Engineer: The target is the sulfurtransferase TusD homolog from Haemophilus influenzae: MRYVIAVKSPIYGKQGAFLAYQFAESLIKKEHEISQIFFFQDGVSNGNALVYPANDEVNLQKHWQMFSITYNVPLHLCVAASQRRGVVDNLTTPTTAHYNLAEGFTIAGLGEFIAASLNADRVITL

The starting antibody Fv, numbered sequentially along each chain, is: VH: QVQLVQSGAEVKKPGASVKVSCKAFGYTFTGYNIHWVRQAPGQGLEWVGWINFKVGYKRYAQKFQGRVTMTRDTSISTAYMELSRLRSDDTAVYYCARGDLQLGFALDSWGQGTMVTVSS VL: DIQMTQSPSSVSASVGDRVTIACQASQYVSSYLNWYQQRPGKAPQLLIYKASSLQSGVPSRFSGSGSGTDFTLTINSLQPEDFATYYCQQSYGVPYTFGGGTKLEIK

Analyst: All structures and outcomes here are computed predictions about the interface, not measurements.

Engineer: What happens with VH W to H at position 50, L to D at 101 and F to V at 105, plus VL Y to R at 28?

Analyst: That candidate ranks far worse than the start, with no reliable pose. The original side chains all pack against the target, the VH ones around I69 to V73 and VL Y28 around A115. Lost hydrophobic packing is plausible, but no single mutation can be blamed.

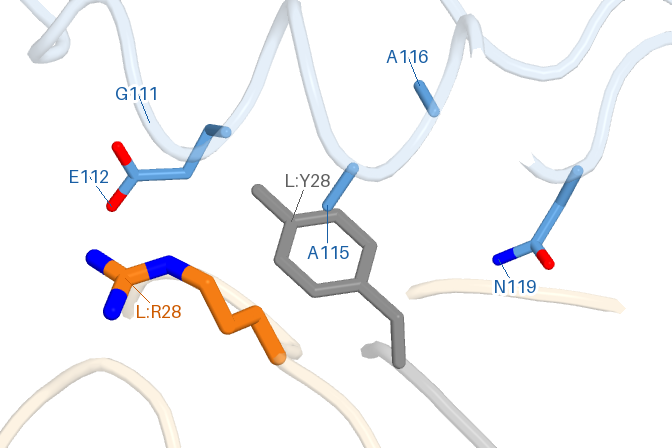
VL Y to R at 28 near target E112, A115 and A116, with the old side chain gray, the new orange and the target blue. The close-ups each come from a single predicted structure, whose polar contacts are dashed; the text follows the consensus of the predictions, so the two can differ.

Engineer: And VL V to S at position 94, in CDR-L3?

Analyst: It is predicted to be tolerated, without gain, so the start remains the running best. Valine has no steady contact, and serine only grazes target E33.

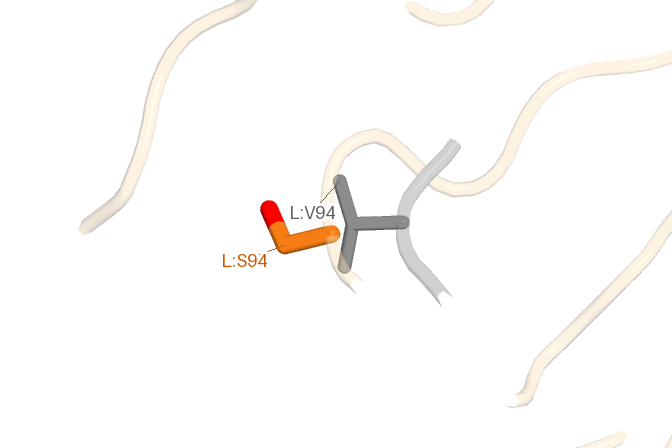
VL V to S at 94, with no target residue close enough to draw.

Engineer: How about VH Y to H at position 32 and L to V at 101, with VL S to D at 30 and S to T at 53?

Analyst: Together they are predicted to be very damaging. Originally VL S30 hydrogen-bonds to target E112 and VH L101 rests against target I69 and G104. The new contacts are too uncertain to interpret.

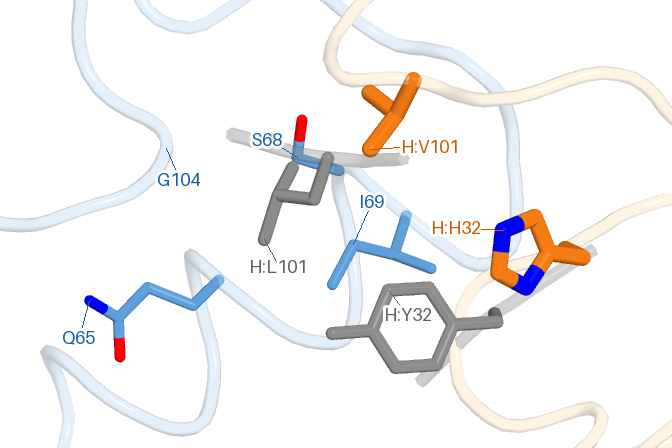
VH L to V at 101 and Y to H at 32, near target S68, I69 and G104.

Engineer: What does VL Y to Q at position 32, in CDR-L1, do?

Analyst: It ranks about level and is not kept. Tyrosine packs against target P74 and hydrogen-bonds to H76, while glutamine just brushes P74. The contacts don't explain why this costs so little.

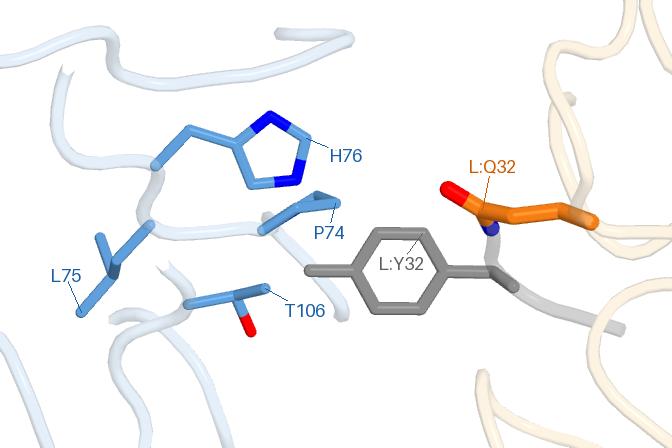
VL Y to Q at 32, near target P74 and H76.

Engineer: Suppose VH takes G to E at position 99 and G to F at 104, and VL takes Q to Y at 55 and Y to S at 92?

Analyst: That is expected to reduce affinity. Only VL Y92 has steady contacts beforehand, with target S35 and P74. Losing its ring or crowding CDR-H3 could matter, but the pose is unresolved.

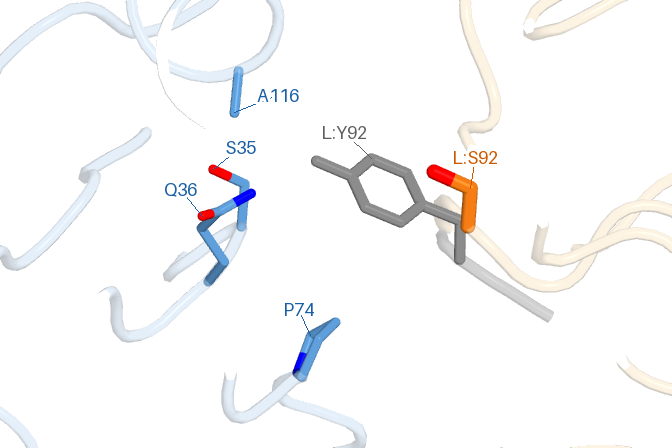
VL Y to S at 92, near target S35 and P74.

Engineer: And VH N to Q at position 52, in CDR-H2?

Analyst: It ranks far worse, with no dependable placement. Asparagine sits against target T70, and glutamine carries the same amide one carbon farther out, so space there may be tight.

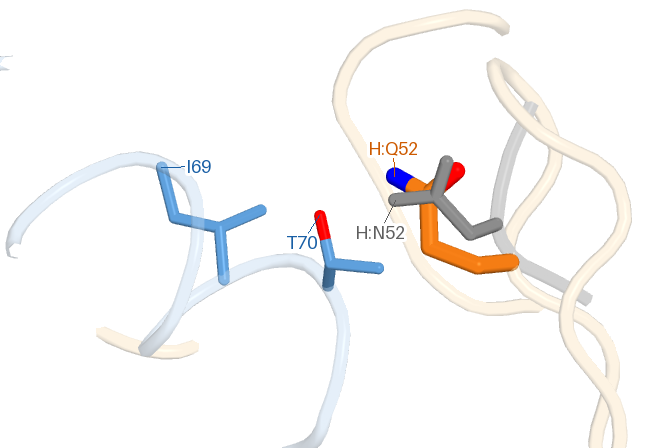
VH N to Q at 52, near target I69 and T70.

Engineer: What about VL Y to T at position 32?

Analyst: It ranks slightly worse. This position's contacts with target P74 and H76 disappear, perhaps because threonine lacks even glutamine's reach.

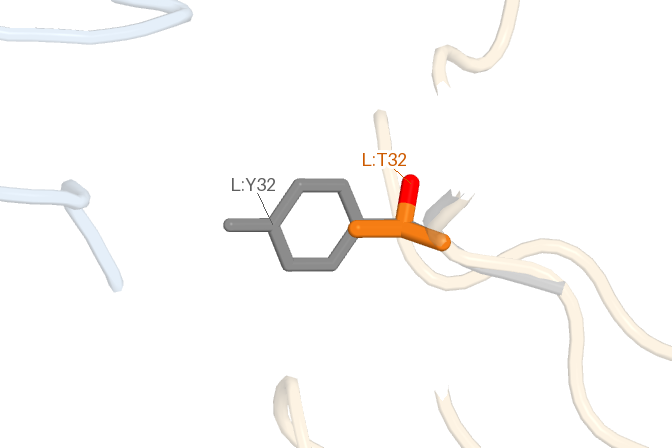
VL Y to T at 32, old binder overlaid on the new pose, with no target residue in range.

Engineer: And VL S to T at position 53 alone?

Analyst: It is predicted to be neutral and is not adopted. Neither side chain at this CDR-L2 site steadily touches the target.

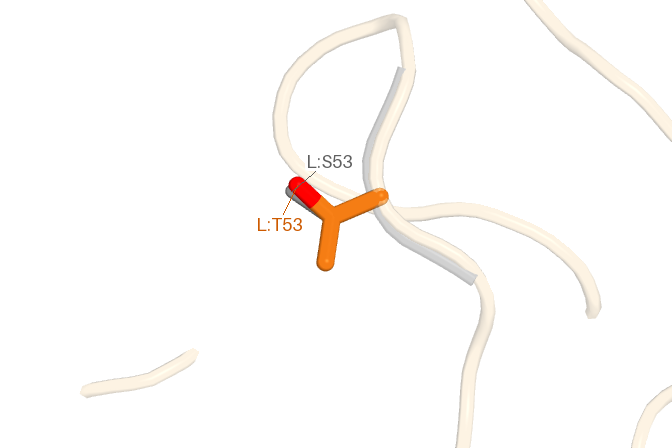
VL S to T at 53, old binder overlaid on the new pose, with no target residue nearby.

Engineer: VL S to D at position 30 alone?

Analyst: That is expected to be a much weaker binder, with no trustworthy pose. The CDR-L1 serine hydrogen-bonds to target E112, whose negative charge would probably repel aspartate.

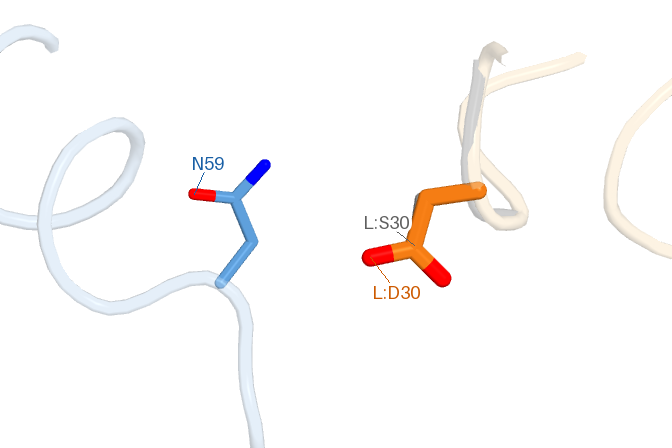
VL S to D at 30, old binder overlaid on the new pose, near target N59.

Engineer: What of VH W to Q at position 50 and F to L at 105, with VL S to H at 30 and Y to M at 92?

Analyst: This ranks far worse. It replaces aromatic rings lying against target S35 and T70 to P74, along with the serine bonded to E112. The complex is uncertain, and the effects cannot be separated.

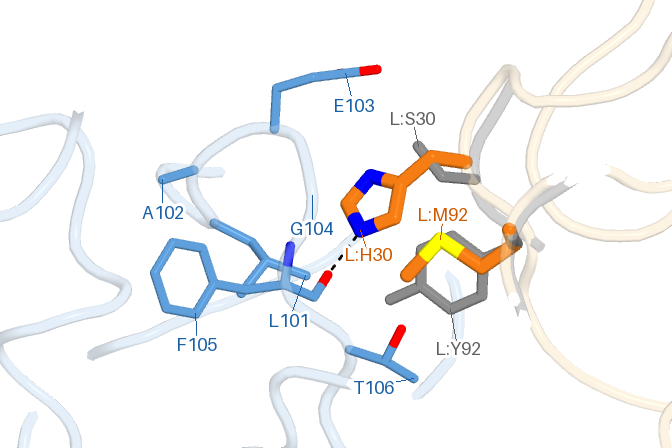
VL S to H at 30 and Y to M at 92, old binder overlaid on the new pose, near target L101 to T106.

Engineer: And VH G to D at position 99, in CDR-H3?

Analyst: It is predicted to be advantageous and becomes the running best. Glycine has no steady contact, whereas aspartate lightly touches target I69 and N72. A carboxylate may suit the N72 amide, though these contacts are thin evidence.

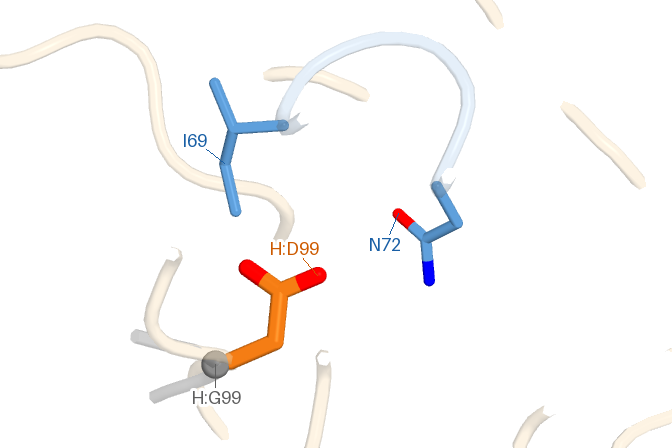
VH G to D at 99, near target I69 and N72.

Engineer: On that background, VH L to V at position 101?

Analyst: It is expected to enhance affinity and is carried forward. Leucine contacts target S68, I69, E103 and G104, while valine keeps only I69. Reduced contact doesn't explain a gain, but VH D99 now hydrogen-bonds to target N72, so the loop may settle better.

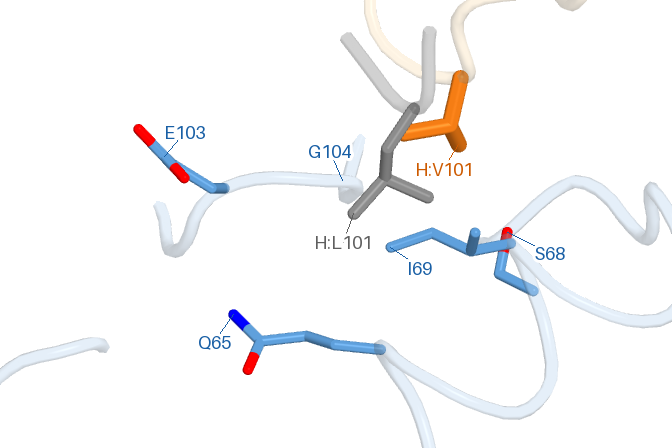
VH L to V at 101, near target S68, I69, E103 and G104.

Engineer: How about VH N to W at position 52, D to L at 99 and F to S at 105, with VL V to H at 94?

Analyst: The set is predicted to be severely damaging, and no credible pose emerges. Possible causes include bulk beside target T70, loss of the VH D99 bond to N72, and removal of the ring covering target N72 to P74.

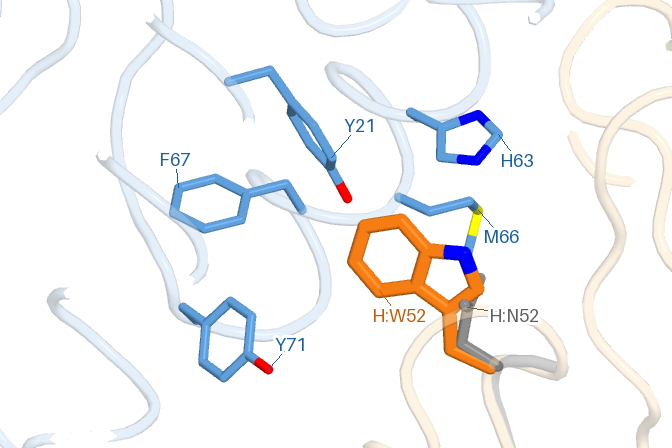
VH N to W at 52, old binder overlaid on the new pose, near target M66, F67 and Y71.

Engineer: And VH Q to S at position 102, G to Y at 104 and L to F at 107, with VL P to T at 95?

Analyst: It ranks worse. The binder sits differently: VH 102 loses its light touch on target E103 and G104, and VH Y104 meets target H63. Added bulk may reshape CDR-H3.

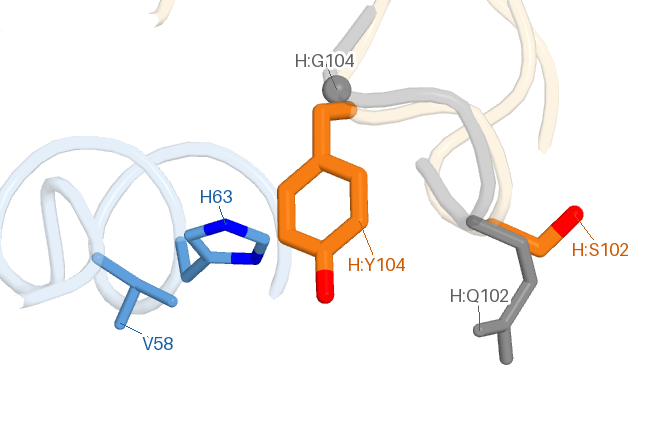
VH G to Y at 104 and Q to S at 102, old binder overlaid on the new pose, near target V58 and H63.

Engineer: What about VH D to G at position 99, with VL S to D at 30, V to S at 94 and P to K at 95?

Analyst: This is expected to be a weaker binder. VL S94 gains a hydrogen bond to target E33, but VH 99 loses its bond to N72, and VL D30 lies close to target E112, consistent with charge repulsion.

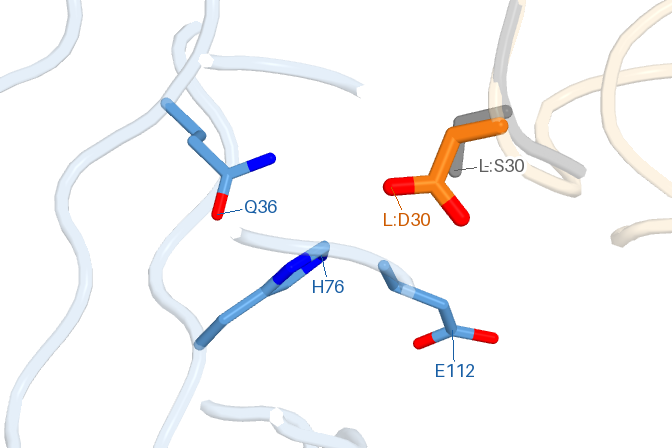
VL S to D at 30, near target Q36, H76 and E112.

Engineer: VL Y to T at position 92, in CDR-L3?

Analyst: It ranks far worse and cannot be placed reliably. Tyrosine leans on target S35. Serine and methionine here also appear in losing candidates, suggesting that the ring matters.

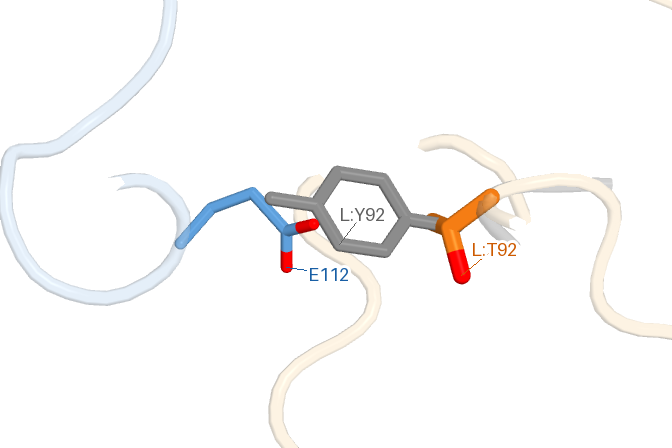
VL Y to T at 92, old binder overlaid on the new pose, near target E112.

Engineer: And VL V to S at position 94 alone, on the current running best?

Analyst: Here it is predicted to be damaging. Both side chains merely skim target E33. Elsewhere VL Y28 loses a hydrogen bond to target E112 and contact with N119, which may outweigh the contacts gained.

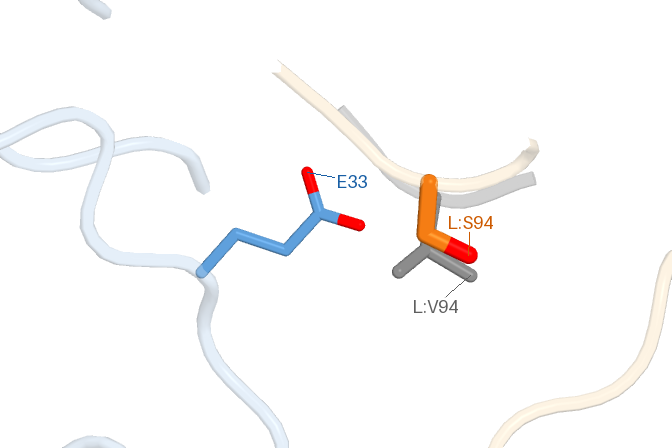
VL V to S at 94, near target E33.

Engineer: What about VH K to H at position 54 and D to N at 100, with VL V to S at 94 and P to K at 95?

Analyst: That ranks better and becomes the running best. VL S94 now hydrogen-bonds to target E33, while the other mutated sites have no steady contact before or after. Replacing the neighbouring proline may help orient the serine, since both candidates with VL K95 show this bond, but the gain belongs to the whole set.

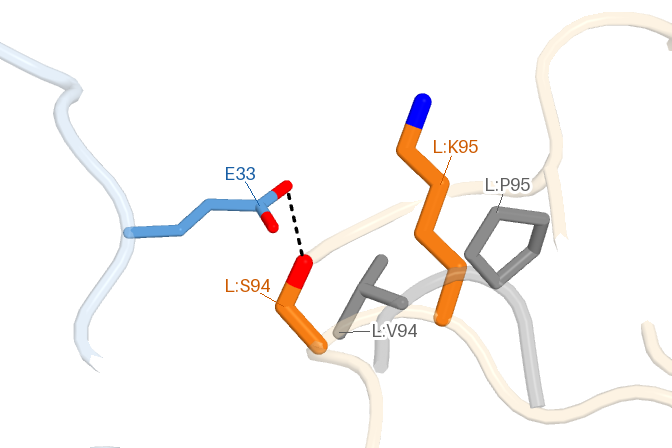
VL V to S at 94 and P to K at 95, near target E33.

Engineer: Which candidate is best overall?

Analyst: That one, which ranks far better than the start and has a confidently predicted interface. It carries VH H54, D99, N100 and V101, with VL S94 and K95: VH: QVQLVQSGAEVKKPGASVKVSCKAFGYTFTGYNIHWVRQAPGQGLEWVGWINFHVGYKRYAQKFQGRVTMTRDTSISTAYMELSRLRSDDTAVYYCARDNVQLGFALDSWGQGTMVTVSS VL: DIQMTQSPSSVSASVGDRVTIACQASQYVSSYLNWYQQRPGKAPQLLIYKASSLQSGVPSRFSGSGSGTDFTLTINSLQPEDFATYYCQQSYGSKYTFGGGTKLEIK

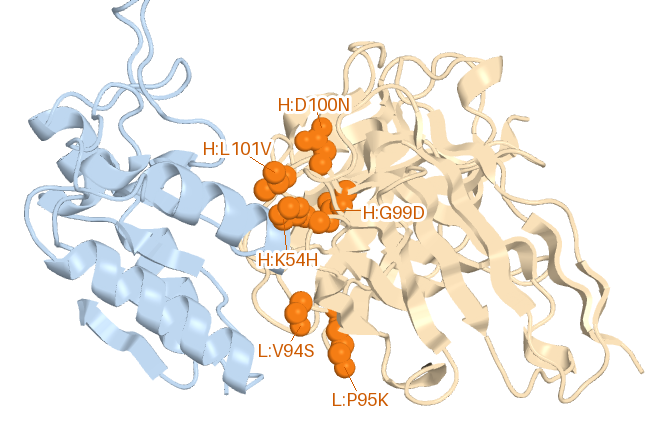
The final complex, target pale blue and binder pale orange, with side chains that differ from the start as orange spheres.

Engineer: What does this target want from a binder?

Analyst: The predictions favor aromatic packing: VH W50, Y57 and F105 along target T70 to P74, VL Y92 against S35, and VL Y28 on the helix bearing A115 and A116. They favor compact side chains at VH N52 and V101, beside target T70 and I69, and polar partners in VH D99 for target N72 and VL S30 for E112. VL S94 bonds to target E33 only in combination, and VL 32 tolerates glutamine.

They disfavor an acid at VL 30, a longer side chain at VH 52, losing the ring at VL 92, and replacing several interface aromatics at once.